The target is the nitrite reductase small subunit NirD from Bacillales.

Target sequence: MTTQQSAIYYPAGEIEEFLPQIGRVVEVKGQSLAVFRTSDGTIFAAENRSPHPKGGPLAEGMVSGYDLYDPLYDWKIDLNTGLVQAPDQGQVRMYPVKIENGQVWIAI

Starting minibinder sequence: SYHVLLMEYEVADKKGKKHPFLVVVNDEPELEEVDVEELLENFKEILEKVGLSEEEIKEKLEEISPIIEEVLKEFSEGRAKEIVGGDLRIRLSN

Predicted complex (target, then binder):
């Protein structure tokens, strides 16, 4: 069984365009993504749809450490896994990110 | 450490606007095990996205294929870690 993997990465902006703590909407392949930058400079890309029952654009959430608070500031999401943290349950889709030549690249 | 193969590609759409893309081969396979046909499917998807005709896509893939083959040979024999060919910049990264 062949396990070779290759992927197309799309440009999402220069790293300086992403401010810590707040999200930014980036459109990739016609999909709205929420992109977040942690204080240590790590970039995360997620679907721009909150898993919270009341919904909302996930990009309106805020980051503290590697915790993403949904727009209602009610649920907490682990950026490393995309999982909603206890006591709540849920998940958001996360997309791979690469930084090359000062550019943010996202695979979808 | 594994090597990641990075392929920066820039292609013009029918209106002449240039679009950059990055194609990445993960670092699990050896360079000799890279499946060029599977890799070319990524470039075909890019060319379709920018709106090229089937004939233009065929022509572009015929240009890309031998470039990739030669680059992989040069990299596997240790003669280079970065090669520019046509609209491609291909490099090994750690």
């Amino acid at each position: 069984m062949t396990t070779q993997q290759s992927a197309i990465y799309y440009p999402a902006g220069e790293i300086e365009e992403f401010l810590p703590q707040i999200g930014r909407v980036v459109e990739v392949k016609g999909q709205s993504l929420a992109v977040f930058r942690t204080s240590d400079g790590t970039i995360f890309a997620a679907e721009n749809r909150s898993p919270h029952p009341k919904g909302g654009p996930l990009a309106e959430g805020m980051v503290s450490g590697y915790d993403l608070y949904d727009p209602l500031y009610d649920w907490k999401i682990d950026l490393n896994t995309g999982l909603v943290q206890a006591p709540d349950q849920g998940q958001v889709r996360m997309y791979p990110v690469k930084i090359e030549n000062g550019q943010v690249w996202i695979a979808i | 450490s594994y090597h990641v193969l990075l392929m920066e590609y820039e292609v013009a759409d029918k209106k002449g606007k240039k679009h950059p893309f990055l194609v990445v081969v993960n670092d699990e396979p050896e360079l000799e095990e890279v499946d060029v046909e599977e890799l070319l499917e990524n470039f075909k998807e890019i060319l379709e996205k920018v709106g090229l005709s089937e004939e233009e896509i065929k022509e572009k893939l015929e240009e890309i294929s031998p470039i990739i083959e030669e680059v992989l040979k040069e990299f596997s024999e240790g003669r280079a870690k970065e090669i520019v060919g046509g609209d491609l910049r291909i490099r090994l990264s750690n």

All structures and effects on binding described here are computed estimates, and none has been tested by experiment.

## Variant 1: L22P/N26E

For the binder carrying L22P/N26E, predicted association is strongly disfavored relative to the parent, meaning the best design so far. In the parent's second strand, L22 and N26 make backbone hydrogen bonds with target Y9 and Q5, respectively, and L22 also rests against target Y9 and W105. The variant cannot be placed reliably on the target. Proline lacks an amide hydrogen and probably disrupts strand pairing, although N26E may contribute.

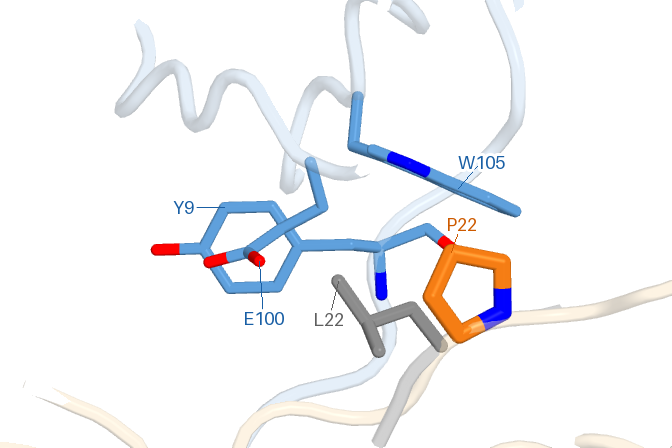
L22P overlaid on the parent's pose, with the old side chain gray, the new one orange, and target Y9, E100 and W105 blue. In every panel, a dashed line is a polar contact in that particular model; a bond that most other predictions lack is treated as absent in the text.

## Variant 2: E45R

Judged against the parent, E45R confers greatly diminished predicted binding. E45, in the binder's first helix, lies against target I8 and forms a salt bridge with target K29. With arginine, no convincing complex emerges, plausibly because attraction to the lysine turns into repulsion.

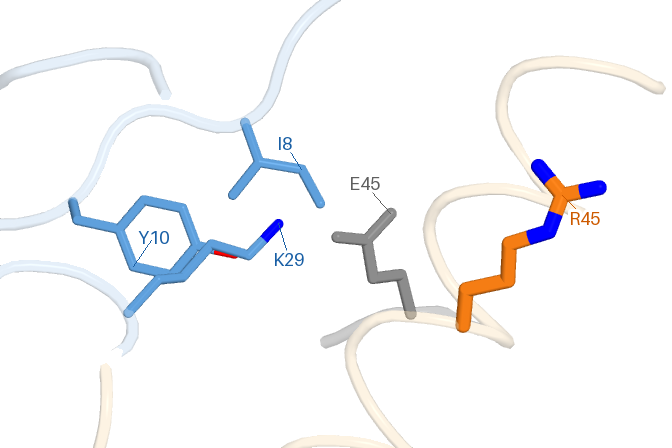
E45R overlaid on the parent's pose, beside target I8, Y10 and K29.

## Variant 3: F21D

The prediction is that F21D weakens binding severely. F21, in the binder's second strand, contacts target Y10, whereas the variant has no dependable binding position. Aspartate likely fits poorly because it removes an aromatic surface and brings a charge that is costly to shield from water.

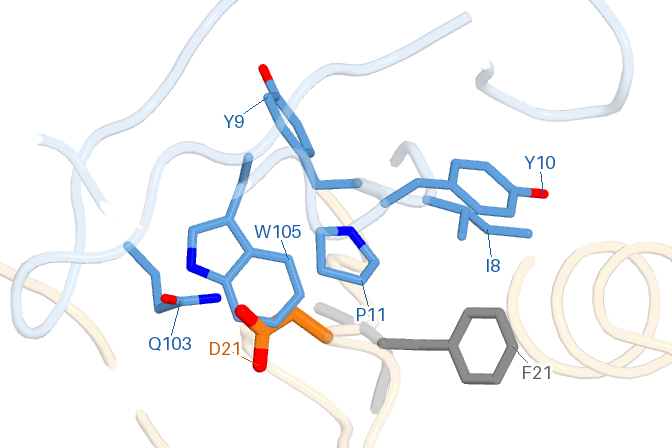
F21D overlaid on the parent's pose, near target I8, Y9, Y10 and P11.

## Variant 4: F21M/E28D

The computed effect of F21M/E28D on binding is highly detrimental. The parent's F21 meets target Y10, while E28, farther along the strand, has no lasting contact. The variant's placement is uncertain. Flexible methionine may be a poor substitute for a flat ring despite being hydrophobic, but its effect cannot be separated from that of E28D.

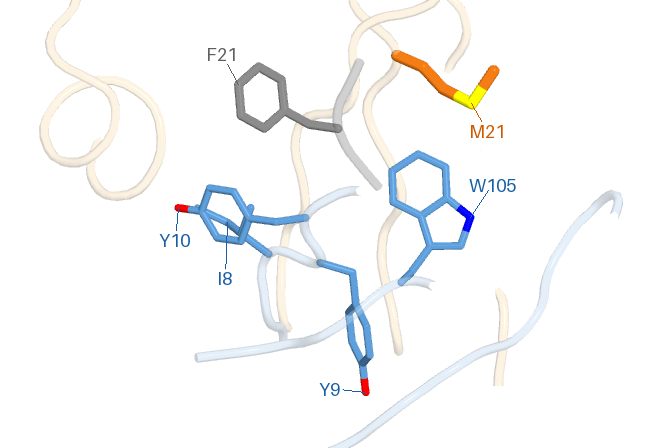
F21M overlaid on the parent's pose, near target I8, Y9, Y10 and W105.

## Variant 5: P20R/L22R

It would seem that P20R/L22R leaves predicted affinity far lower. On the parent's second strand, P20 sits against target P11, and L22 against target Y9 and W105. The variant settles into no clear arrangement with the target. Two long, charged side chains probably suit this largely nonpolar patch poorly, though either could be responsible. The starting design remains the parent.

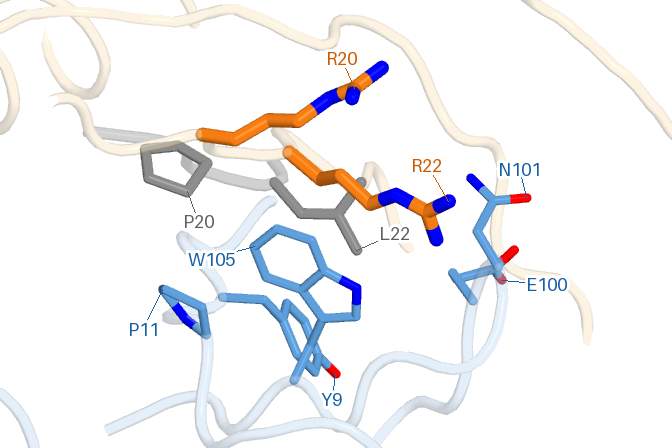
P20R/L22R overlaid on the parent's pose, near target Y9, P11 and W105.

## Variant 6: P29G

With P29G, the binder is predicted to outperform the parent. P29, in the loop just after the second strand, has no stable target contact, and G29 only grazes target T2 and T3. The clearer gain is next door, where binder E28 forms a backbone hydrogen bond with target T3. Removing proline's constraint may let the strands pair over a longer stretch. P29G is carried forward.

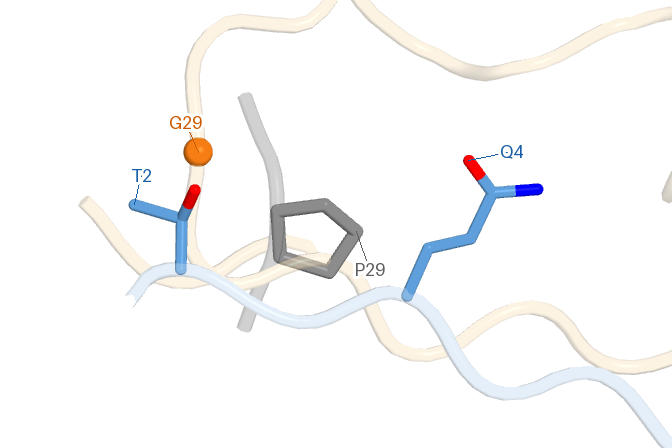
P29G beside target T2 and Q4.

## Variant 7: D27V

For the binder carrying D27V, modeled association is favored over the parent. This second-strand residue makes only glancing contacts, with target T3 and Q4 before and T2 and T3 after. Elsewhere, binder V25 now meets target S6, while E33 and the backbone of E30 gain hydrogen bonds to target T2. Valine favors strand geometry more than aspartate does, so it may organize its neighbors. D27V joins the parent.

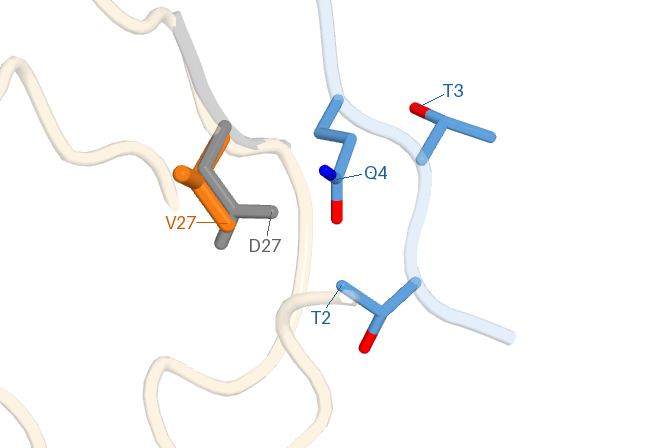
D27V alongside target T2, T3 and Q4.

## Variant 8: N26H

Judged against the parent, N26H confers essentially no change in predicted binding and is not kept. Both residues make the same backbone hydrogen bond from the binder's second strand to target Q5, which suggests that the side chain matters little.

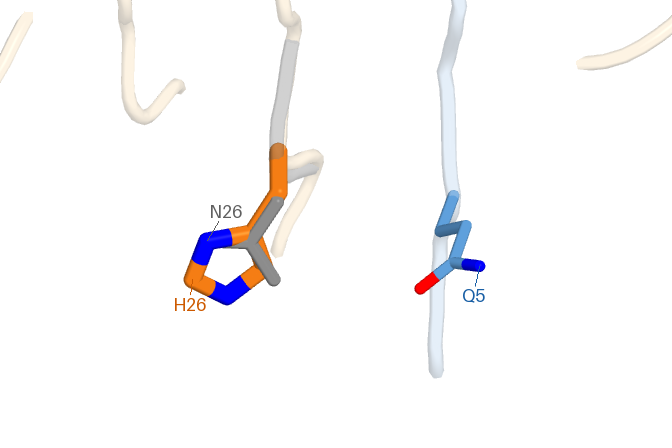
N26H opposite target Q5.

## Variant 9: K49E/V71A

The expectation is that K49E/V71A strengthens binding. K49, in the binder's first helix, leans on target Y10. E49 preserves that contact and adds a hydrogen bond to Y10 and a salt bridge with target K29. Position 71, in the second helix, has no persistent target contact with either residue. A better charge match at 49 is the likely explanation, although neither change is tried alone. Both are carried forward.

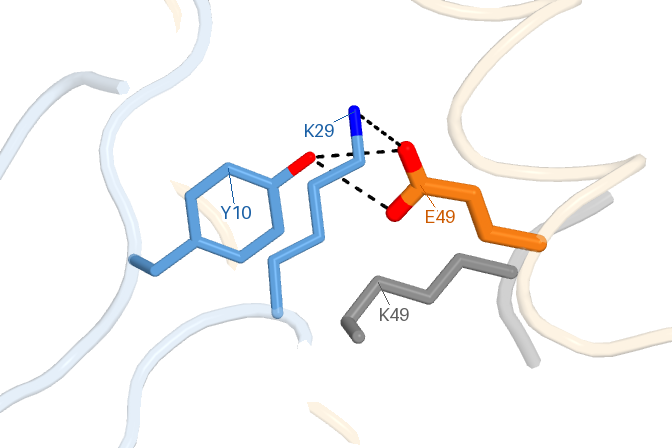
K49E with target Y10 and K29.

## Variant 10: E33D

The modeled effect of E33D on binding is about neutral, so the parent keeps E33. Either acid in this binder loop touches target T2 and hydrogen-bonds to it. The loop apparently accommodates a side chain one carbon shorter.

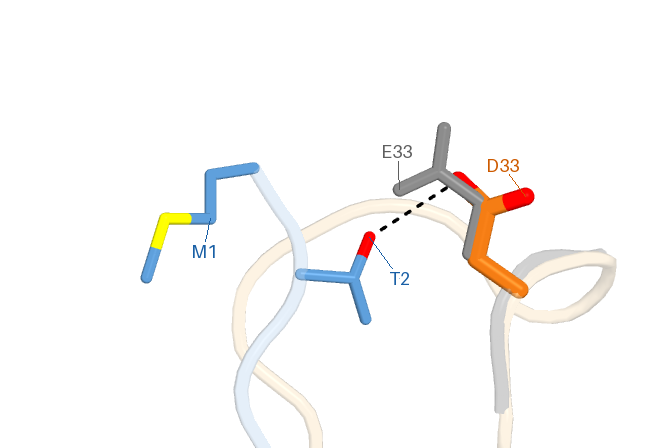
E33D near target M1 and T2.

## Variant 11: E28F/E30M

It would seem that E28F/E30M leaves computed affinity about where it was. Binder strand position 28 and loop position 30 retain their backbone hydrogen bonds to target T3 and T2, respectively, as might be expected of bonds that need no particular side chain. F28 also settles against target Q5, with no evident net benefit. Neither change is kept.

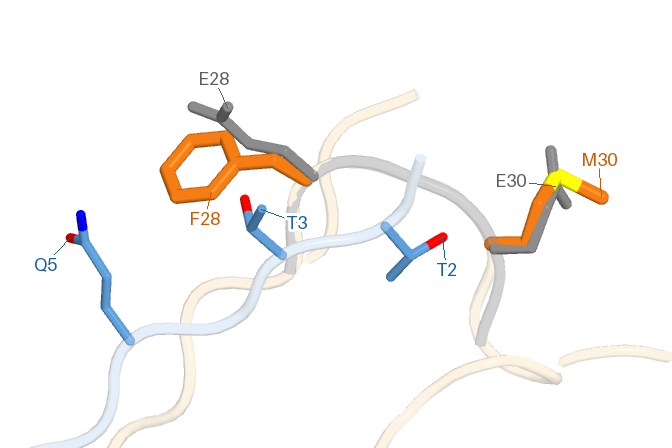
E28F/E30M beside target T2, T3 and Q5.

## Variant 12: V34S

With V34S, the binder is expected to underperform the parent. Loop residue V34 only brushes target Q4, and serine makes no consistent contact. Its neighbors lose more: binder E33 gives up its hydrogen bond and packing with target T2, and D35 its backbone hydrogen bond to target Q4. Valine may hold the loop in shape, and it stays.

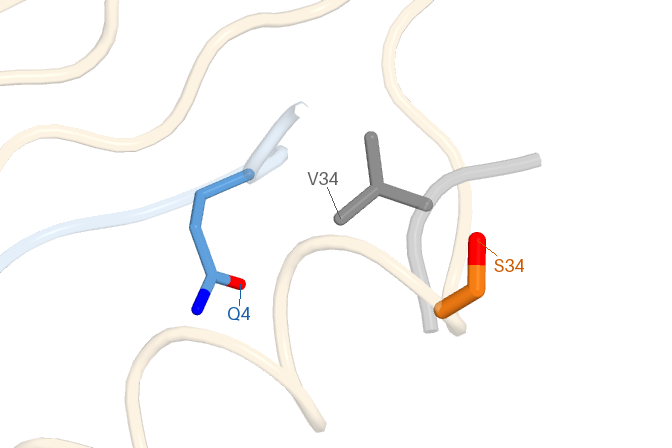
V34S near target Q4.

## Variant 13: E8K

For the binder carrying E8K, predicted association is on par with the parent. E8, in the binder's first strand, hydrogen-bonds to target N101 in the starting design but scarcely reaches it in the current parent. Lysine merely skims target W105. Such marginal contact may explain why reversing the charge is tolerated. The change is set aside.

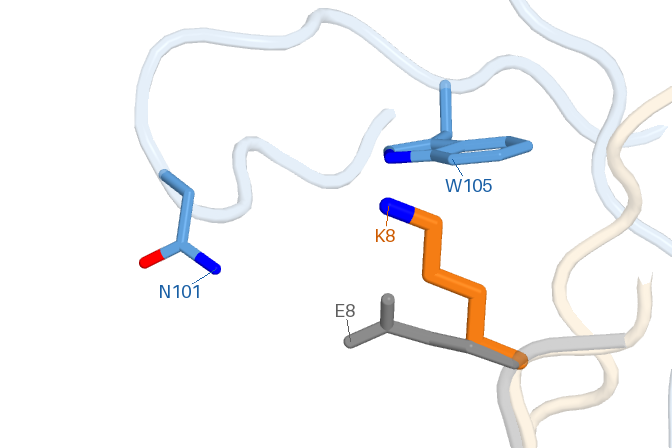
E8K near target N101 and W105.

## Variant 14: L39I/N42L

Judged against the parent, L39I/N42L confers no appreciable change in modeled binding. In the binder's first helix, position 39 stays in faint contact with target Q4 and S6. N42 hydrogen-bonds to target S6 and touches I8, whereas L42 lies across S6, A7 and I8 without that bond. Binder V25 also loses its contact with S6. Gains and losses may cancel, and the parent stands.

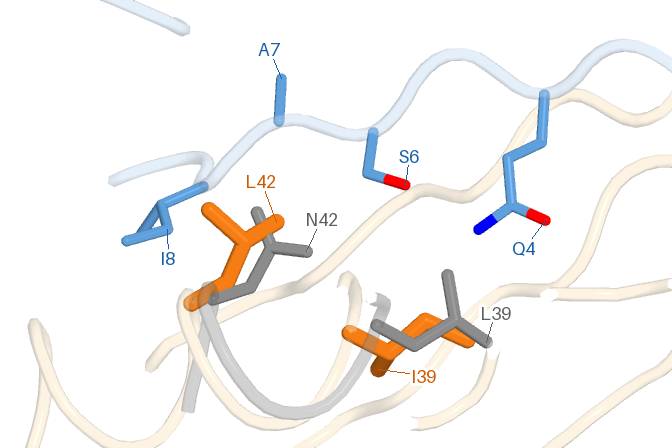
L39I/N42L facing target Q4, S6, A7 and I8.

## Variant 15: V24N/E30S

The prediction is that V24N/E30S leaves binding roughly unchanged. Like valine, binder N24 pairs with the backbone of target A7 and contacts Y9 and K98, and it adds a hydrogen bond to K98. In the binder's loop, S30 keeps the backbone bond to target T2. The added bond may only repay the cost of taking a polar group out of water. Neither change is adopted.

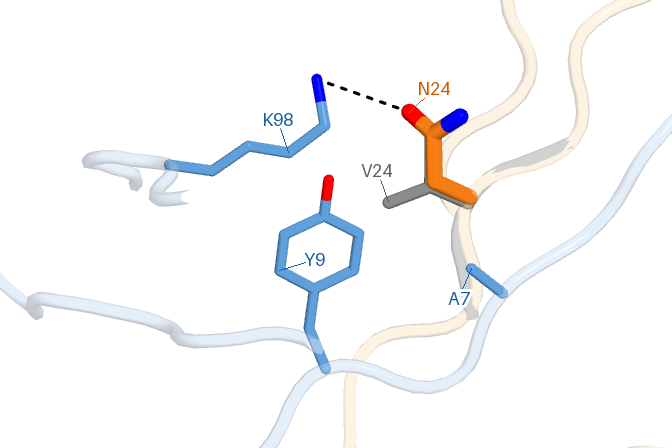
V24N with target A7, Y9 and K98.

## Variant 16: V23W/E45R

The predicted effect of V23W/E45R on binding is severely detrimental. On the binder's second strand, V23 makes slight contact with target A7 and I8, and W23 presses against I8. However, R45 loses both the I8 contact and the salt bridge with target K29, and binder N42 also parts from I8. E45R could suffice to explain the result, given variant 2, though the bulky tryptophan may also crowd the helix. Both are dropped.

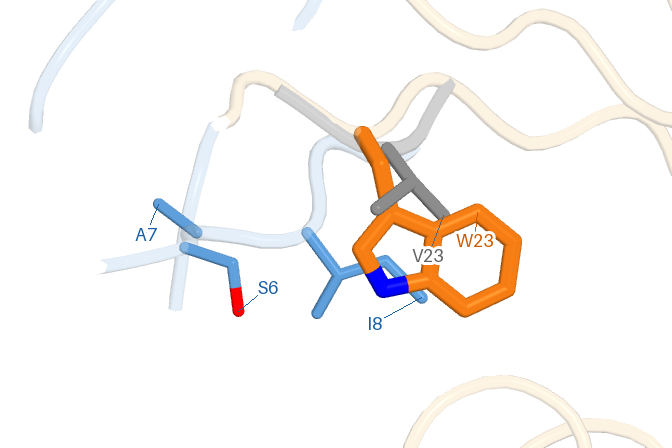
V23W beside target S6, A7 and I8.

## Variant 17: N26A

It would seem that N26A leaves predicted affinity much as it was, and it is not retained. Alanine preserves the binder strand's backbone hydrogen bond with target Q5, as histidine does, again suggesting that this position works through its main chain.

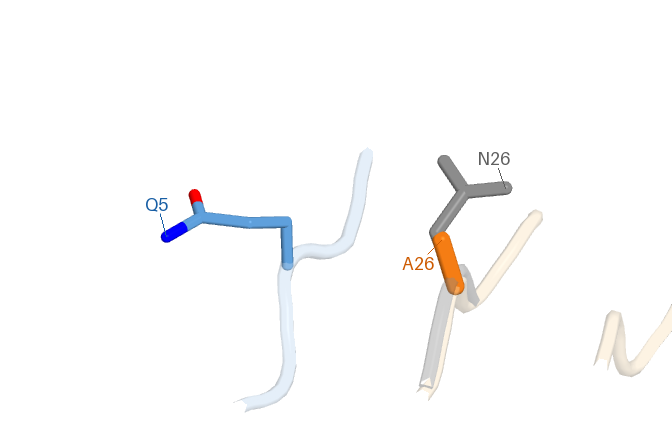
N26A opposite target Q5.

## The final design and what the target wants

The best design overall is variant 9, which carries D27V/P29G/K49E/V71A. It is predicted to bind far better than the start, and its interface is modeled with confidence.

Final sequence: SYHVLLMEYEVADKKGKKHPFLVVVNVEGELEEVDVEELLENFKEILEEVGLSEEEIKEKLEEISPIIEEALKEFSEGRAKEIVGGDLRIRLSN

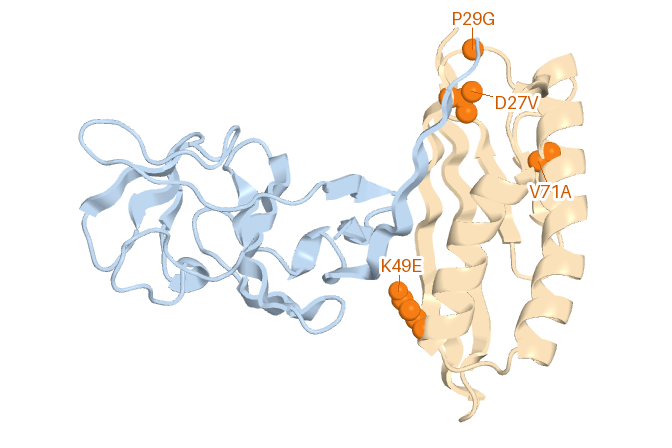
The final complex, with the target pale blue, the binder pale orange, and the side chains that differ from the start as orange spheres.

The predictions favor a binder that pairs with the target's N-terminal strand, using the backbones of positions 22, 24, 26 and 28 opposite target Y9, A7, Q5 and T3. At one end, they favor nonpolar binder side chains: P20 against target P11, aromatic F21 against Y10, and L22 against Y9 and W105. At the other, they favor V27, G29 and V34, which seem to help neighboring residues reach target T2, T3 and Q4. Binder positions 24, 26, 28 and 30 tolerate some variety, and either acid serves at 33.

On the binder's first helix, the predictions favor glutamates at 45 and 49 facing target K29, with N42, E45 and I46 covering target I8. Binder E38 also hydrogen-bonds to target Q4, and R91 forms a salt bridge with target E100, though neither is varied here.

The predictions argue against arginine at binder position 45, aspartate at 21 and serine at 34. Proline or arginine at 22, arginine at 20, methionine at 21 and tryptophan at 23 are also suspect, though each appears only alongside another change.